# An antibody Fv against Luteibacter queuine/archaeosine tRNA-ribosyltransferase

The starting design is an antibody Fv that meets the strands and loops of its target with CDRs from both chains. The target is queuine/archaeosine tRNA-ribosyltransferase from Luteibacter, possibly a single domain of it. All structures and effects described here are computed predictions and may not reflect real binding.

Target sequence: MKYCDGQVSQLGDIVSLGGKLGTVVSDIDGGQYGISPEYSAEQWAYLGAGVMIEFESYGLIHYIEPEHDLVLVHRAESK

Starting design: VH: QVQLQQSGGGLVQPGGSMKIFCAASGFTFSSYTMDWVRQSPEKGLEWVAEIDSAFFNYETYYAESVKGRFTITRDDSKSRMSLQMNSLRAEDTGIYYCSGRYKNIDYWGQGTTVTVSS VL: DIQLTQTPLSLPVSLGDQASISCRSSQSLSESLASNLLHWYLQKPGQSPKLLIYKASNRESGVPDRFSGSGSGTDFTLKISSVEAEDLGVYFCSQPYGEPTFGGGTKLEIK

Modelled complex:
Amino acid sequence: MKYCDGQVSQLGDIVSLGGKLGTVVSDIDGGQYGISPEYSAEQWAYLGAGVMIEFESYGLIHYIEPEHDLVLVHRAESK
Amino acid sequence: QVQLQQSGGGLVQPGGSMKIFCAASGFTFSSYTMDWVRQSPEKGLEWVAEIDSAFFNYETYYAESVKGRFTITRDDSKSRMSLQMNSLRAEDTGIYYCSGRYKNIDYWGQGTTVTVSS
Amino acid sequence: DIQLTQTPLSLPVSLGDQASISCRSSQSLSESLASNLLHWYLQKPGQSPKLLIYKASNRESGVPDRFSGSGSGTDFTLKISSVEAEDLGVYFCSQPYGEPTFGGGTKLEIK
């Protein structure tokens, strides 16, 4: 997935939607998945494209295209 | 057994201050996002404030009507959340509920009444 | 802010009736947000609100299957297929986006 500014989403990205924080927990486009079983390829690879983002306020949401106000806040550290 | 036990509240004069509390048991408090929601006959249910879990370093959010007057805090070591309310107004009168959320799990406290009146 | 308008304000029923409660949002909550971020709560007399339905159609654990949620975009519906005495109270829709908001409530009461 690309954010509205053209940057490509990555596993572990910290994002904001409506001012509330979330994390890219599954990168289906890139084949990169979070460690927890609930974020695994077995759970989400069948969706074929996009990312799973978990927000504390909104729960788990699947995006193929970004919301207008979905903003990258930080990249994850590599470790 | 999951429980959110609230305490504090009561009568306060306009311009006064009050602190209300929410104590959690029966679940891993540090994993939960915590909220305050108030209820009044005139406005119904109104969201007041939210504090993120430890994962997002306890980021705080406030309704515009309470910004600068209310402060939400939590102490995960005591499984407790509190709301400091300053410069209280009559429109702040209501029943205040604490609420905790993790994934699709949602718990609410029993409510505590705050009355702002002379 | 997203405003939520519930209808009716009061819904008198007999036990065993079907009940239908509507919630309309001032902005779309469906596919433009990639999720129907609309929830339904029941507040029984003297109690705090309890979550019934999350994301328009998903029943919370322990909620009977006589409760169903539907809708997308701006129009959402909660249905009770056969009202029981324990279903009495005030139903609220809510949305968590940005500054969270609640509907004004619908009181389900026995005729």

Binder residues are marked heavy or light and numbered sequentially along each chain. Heavy T33 and S53 hydrogen-bond to target E56, heavy E50 forms a salt bridge with target K20, and heavy K103 pairs with target E38 and E54. The light chain covers target Y58, I61 and Y63 and reaches the loop residues E67 and D69.

## Light Y97→F

This replacement in CDR-L3 is expected to reduce affinity. The tyrosine lies against target L17 and G18 and hydrogen-bonds to target D69. Phenylalanine keeps the packing and adds target Y58, but has no hydroxyl for D69, which probably explains the decline. The backbone bond from light L33 to target E67 also disappears.

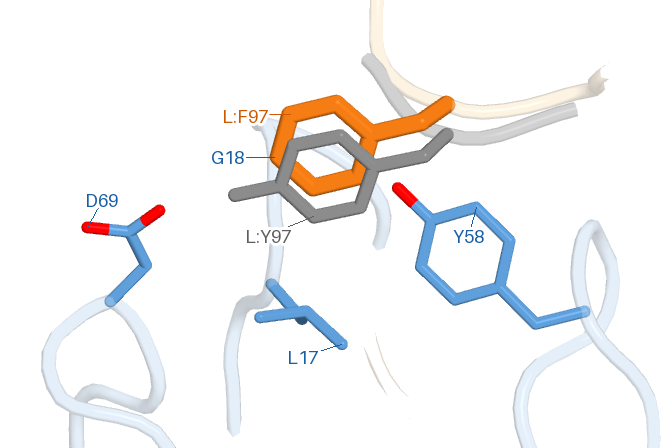
Light Y97→F near target L17, G18, Y58 and D69, with the old side chain gray, the new one orange and target residues blue. Here and below, any dashes link polar atoms that lie close in one sampled model; the description keeps to bonds found in a majority of the models.

## Light L33→P

Predicted affinity is essentially unchanged. Proline, which lacks an amide hydrogen, loses this CDR-L1 position's backbone bond to target E67. Light A34 also lets go of target Y63 and E67, while light E31 approaches the like-charged E67. The contacts do not explain why these losses are tolerated, and the starting design remains the running best.

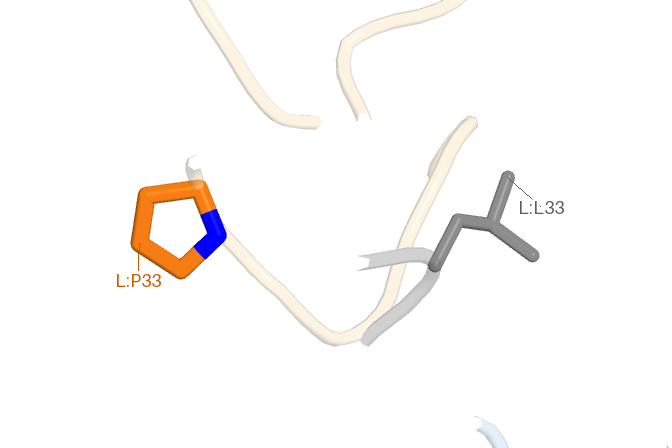
Light L33→P, with the old binder laid onto the new pose and no target residue close enough to draw.

## Heavy F56→K

By the model, this design is far less likely to bind. The CDR-H2 phenylalanine rests on target I14, L21, G22 and E56, whereas the lysine variant cannot be placed reliably. Although E56 is acidic, the rest of the patch is largely nonpolar and probably accommodates a charge poorly.

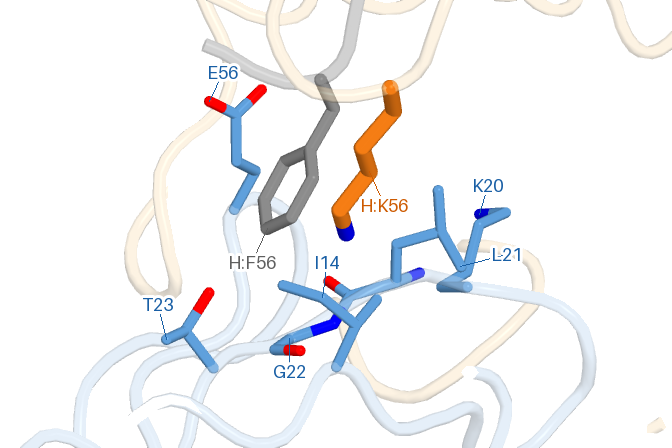
Heavy F56→K laid onto the earlier pose, with target I14, K20, L21, G22, T23 and E56.

## Heavy F56→Y + light P96→E + light Y97→A

Together these replacements are expected to reduce affinity greatly, and the complex has no dependable geometry. They bring a hydroxyl to the patch around target L21, put an acid where light P96 lay against target Y58, and remove the side chain that reached target D69. Any of these could contribute.

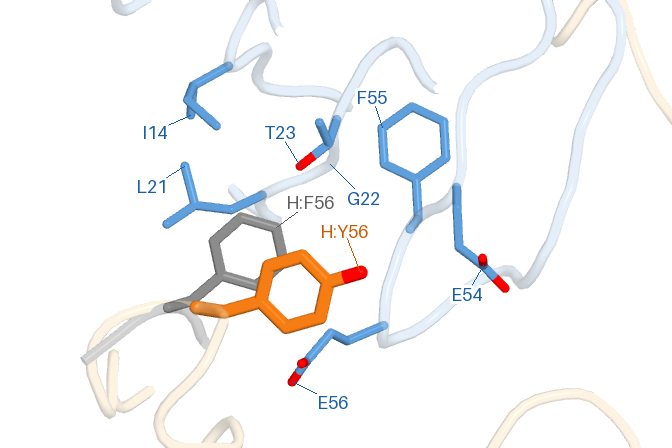
Heavy F56→Y in the variant laid onto the earlier pose, with target I14, L21, G22, T23, E54, F55 and E56.

## Heavy T33→R + heavy E50→V + light S32→D

The model finds this combination much less likely to bind and settles on no clear arrangement. Valine cannot reproduce the bonds from heavy E50 to target K20 and S57. Arginine is much bulkier than the CDR-H1 threonine that bonded to target E56, and aspartate adds negative charge where light S32 grazed target E67. Their separate effects are unknown.

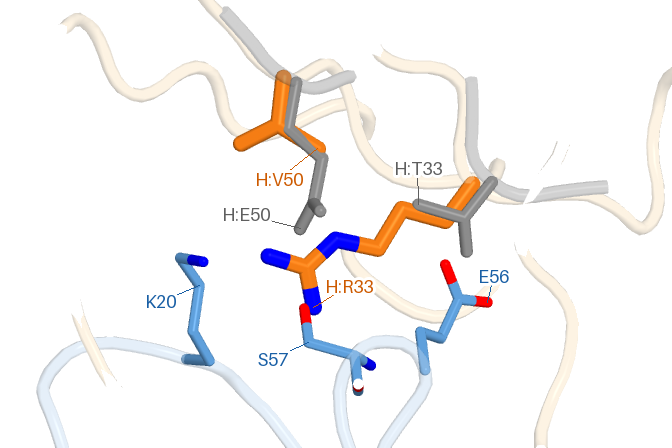
Heavy T33→R + heavy E50→V laid onto the earlier pose, with target K20, E56 and S57.

## Heavy F55→H

Expected affinity stays about level. This CDR-H2 phenylalanine only brushes target T23 and E56, and histidine makes a hydrogen bond to T23. At the edge of the interface, such a bond may be worth little more than the bonds to water it displaces. The replacement is not kept.

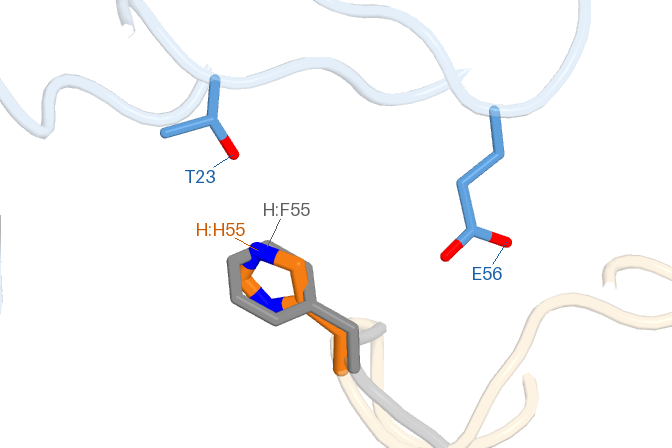
Heavy F55→H beside target T23 and E56.

## Heavy F56→L

Leucine here is expected to enhance affinity. It retains contact with target L21 and E56 while giving up I14 and G22, and heavy Y61, in the framework, gains a hydrogen bond to the backbone of target L21. A smaller side chain that is still hydrophobic may let the heavy chain seat better. This design becomes the running best.

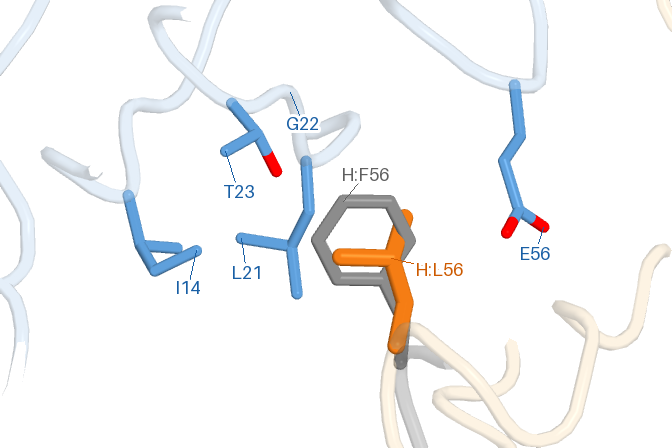
Heavy F56→L with target I14, L21, G22, T23 and E56.

## Heavy S53→K

A large drop in affinity is predicted. The CDR-H2 serine bonds to target E56 through both backbone and side chain. Lysine trades those bonds for packing and a salt bridge with the same residue. Heavy D52 is no longer close to that like charge, but heavy Y61 loses its bond to target L21. Short hydrogen bonds seem to hold this loop better than a long, flexible ion pair.

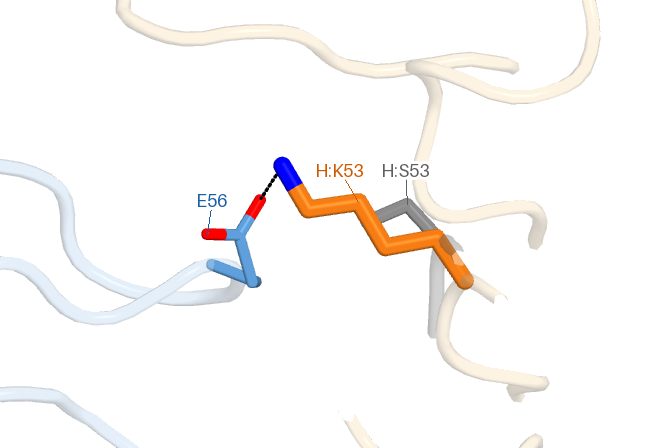
Heavy S53→K beside target E56.

## Heavy F55→L

This design is about as likely to bind as the running best, by the model, and is set aside. Leucine, like phenylalanine, only skims target E56. Together with the histidine result, this suggests a peripheral, permissive position.

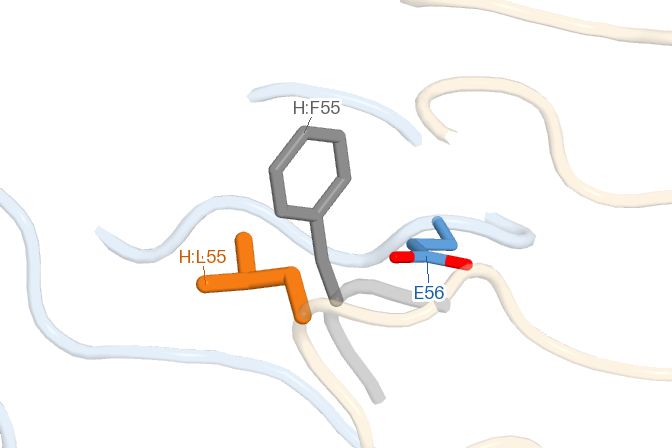
Heavy F55→L beside target E56.

## Light Y97→I

Isoleucine is expected to reduce affinity sharply. It loses both the packing on target L17 and G18 and the bond to target D69, leaving only a glancing contact with target Y58. Phenylalanine kept that packing and cost less in the starting design, so both ring and hydroxyl appear to matter.

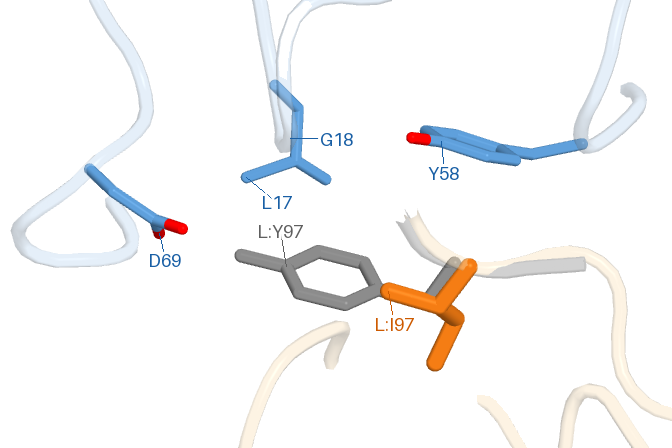
Light Y97→I with target L17, G18, Y58 and D69.

## Light S32→W + light L37→K + light K55→A

Binding becomes far less likely in the model, which gives no trustworthy placement. Tryptophan adds bulk near target E67, and lysine puts a charge where light L37 packed against target Y58. Alanine cannot make the bonds from light K55, in CDR-L2, to the backbone of target Y58 and L60. No single replacement can be blamed.

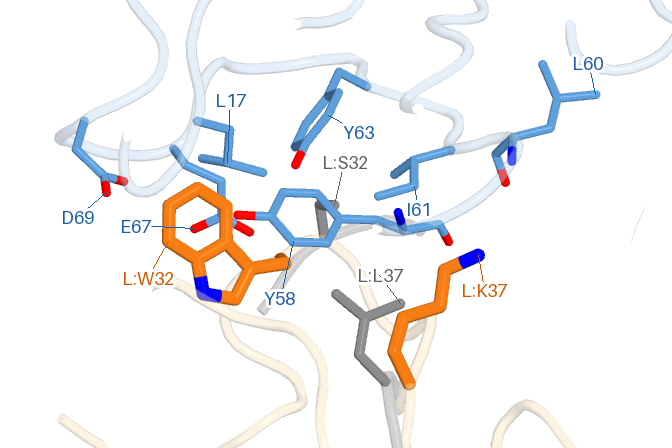
Light L37→K + light S32→W laid onto the earlier pose, with target L17, Y58, L60, I61, Y63, E67 and D69.

## Heavy D52→L

By the model, this design is more likely to bind. The CDR-H2 aspartate presses against target E56, holding two negative charges together. Leucine preserves the packing without the charge, so relief of repulsion is the probable cause. The new running best carries heavy D52→L + heavy F56→L.

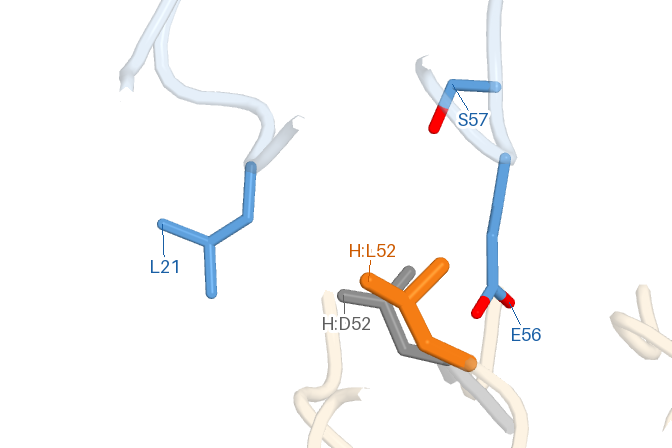
Heavy D52→L with target L21, E56 and S57.

## Heavy R101→N + light K55→V + light Y97→V

Expected affinity falls steeply, and the position of the Fv becomes uncertain. Heavy R101, in CDR-H3, had bonded to the backbone of target E56, light K55 to that of target L60, and light Y97 to target D69. All three replacements shorten the side chain. The result resembles that of light Y97→I, but the causes cannot be separated.

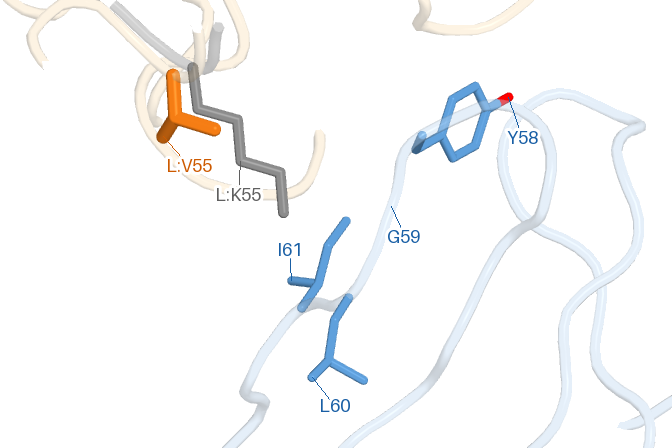
Light K55→V in the variant laid onto the earlier pose, with target Y58, G59, L60 and I61.

## Heavy S53→T

Threonine has no clear effect on predicted affinity. It keeps both hydrogen bonds to target E56 and adds some packing there, while light E31 is no longer close to target E67. Retaining a short hydroxyl side chain probably explains why it is tolerated where lysine was not. The running best is unchanged.

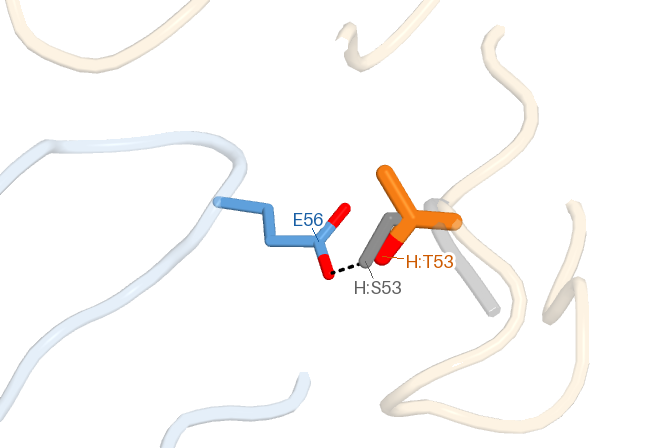
Heavy S53→T beside target E56.

## Light E31→L

The model rates binding about equally likely. Leucine replaces a like-charge approach to target E67 with packing, and the backbone of light S32 gains a bond to E67. These changes look favorable, yet the replacement does not advance the running best. Repulsion at this CDR-L1 site may be mild.

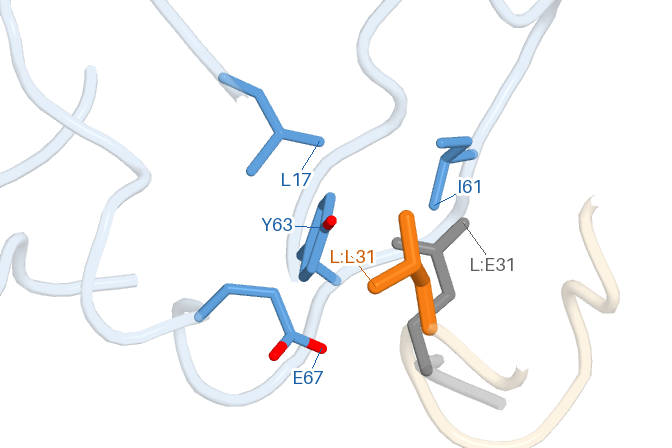
Light E31→L with target L17, I61, Y63 and E67.

## Heavy S53→T + light E31→R + light S32→G

This combination is expected to enhance affinity, and all three replacements are kept. Threonine again bonds to and packs against target E56. Arginine removes the charge conflict with target E67 but makes only faint contact with it and with target L17, I61 and Y63.

Light S32 had bonded to the backbone of target H62. Glycine instead bonds through its backbone to target E67, and light L33 forms a backbone-to-backbone bond with H62. Since heavy S53→T was neutral alone, a better-seated CDR-L1 is a plausible explanation, although neither light replacement is isolated.

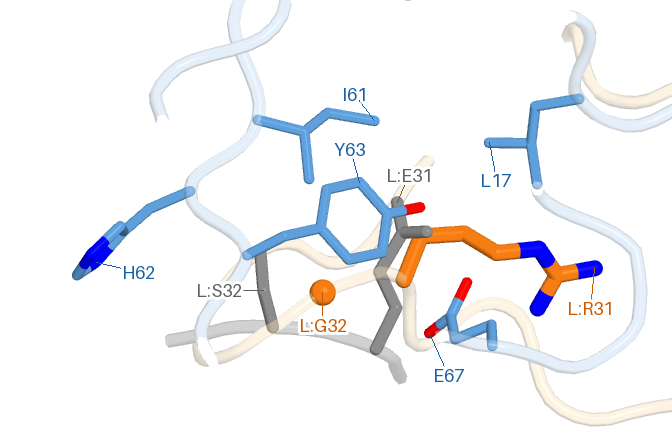
Light E31→R + light S32→G with target L17, I61, H62, Y63 and E67.

## The overall best design

The best design carries heavy D52→L + heavy S53→T + heavy F56→L + light E31→R + light S32→G. The model places it with confidence and finds it far more likely to bind than the starting design.

Final sequence: VH: QVQLQQSGGGLVQPGGSMKIFCAASGFTFSSYTMDWVRQSPEKGLEWVAEILTAFLNYETYYAESVKGRFTITRDDSKSRMSLQMNSLRAEDTGIYYCSGRYKNIDYWGQGTTVTVSS VL: DIQLTQTPLSLPVSLGDQASISCRSSQSLSRGLASNLLHWYLQKPGQSPKLLIYKASNRESGVPDRFSGSGSGTDFTLKISSVEAEDLGVYFCSQPYGEPTFGGGTKLEIK

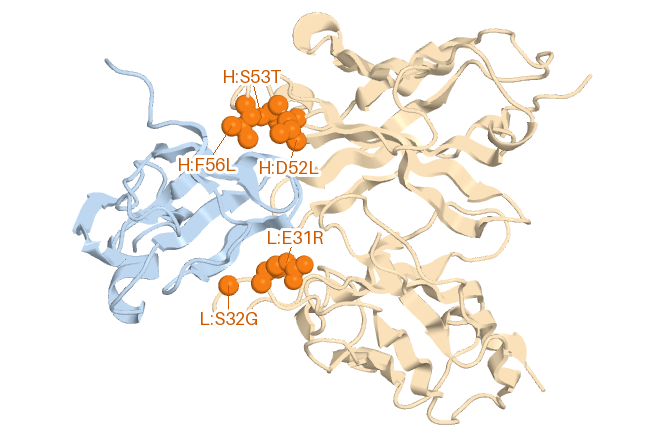
The final complex, with the target pale blue, the binder pale orange and side chains that differ from the start as orange spheres.

## What the target wants from a binder

Around target E56 and L21, the predictions favor leucine at heavy 52 and 56 and a short hydroxyl side chain at heavy 53. They disfavor aspartate at heavy 52 and lysine at heavy 53 or 56, while heavy 55 accepts several side chains.

At light 97 the predictions favor tyrosine, which both covers target L17 and G18 and reaches target D69. Phenylalanine and especially isoleucine are best avoided. Near target H62 and E67, arginine at light 31 and glycine at light 32 are favored as part of a combination.

The modelled interface also uses an acid at heavy 50 for target K20, a hydroxyl at heavy 33 for target E56, and nonpolar residues at light 37 and 96 for target Y58. Long basic side chains at heavy 101 and light 55 reach the target backbone. These positions change only in groups, all with large predicted losses, so their individual weight is uncertain. Heavy K103, which pairs with target E38 and E54, is never varied. Overall, the predictions favor preserving these contacts and avoiding a binder acid pressed against target E56.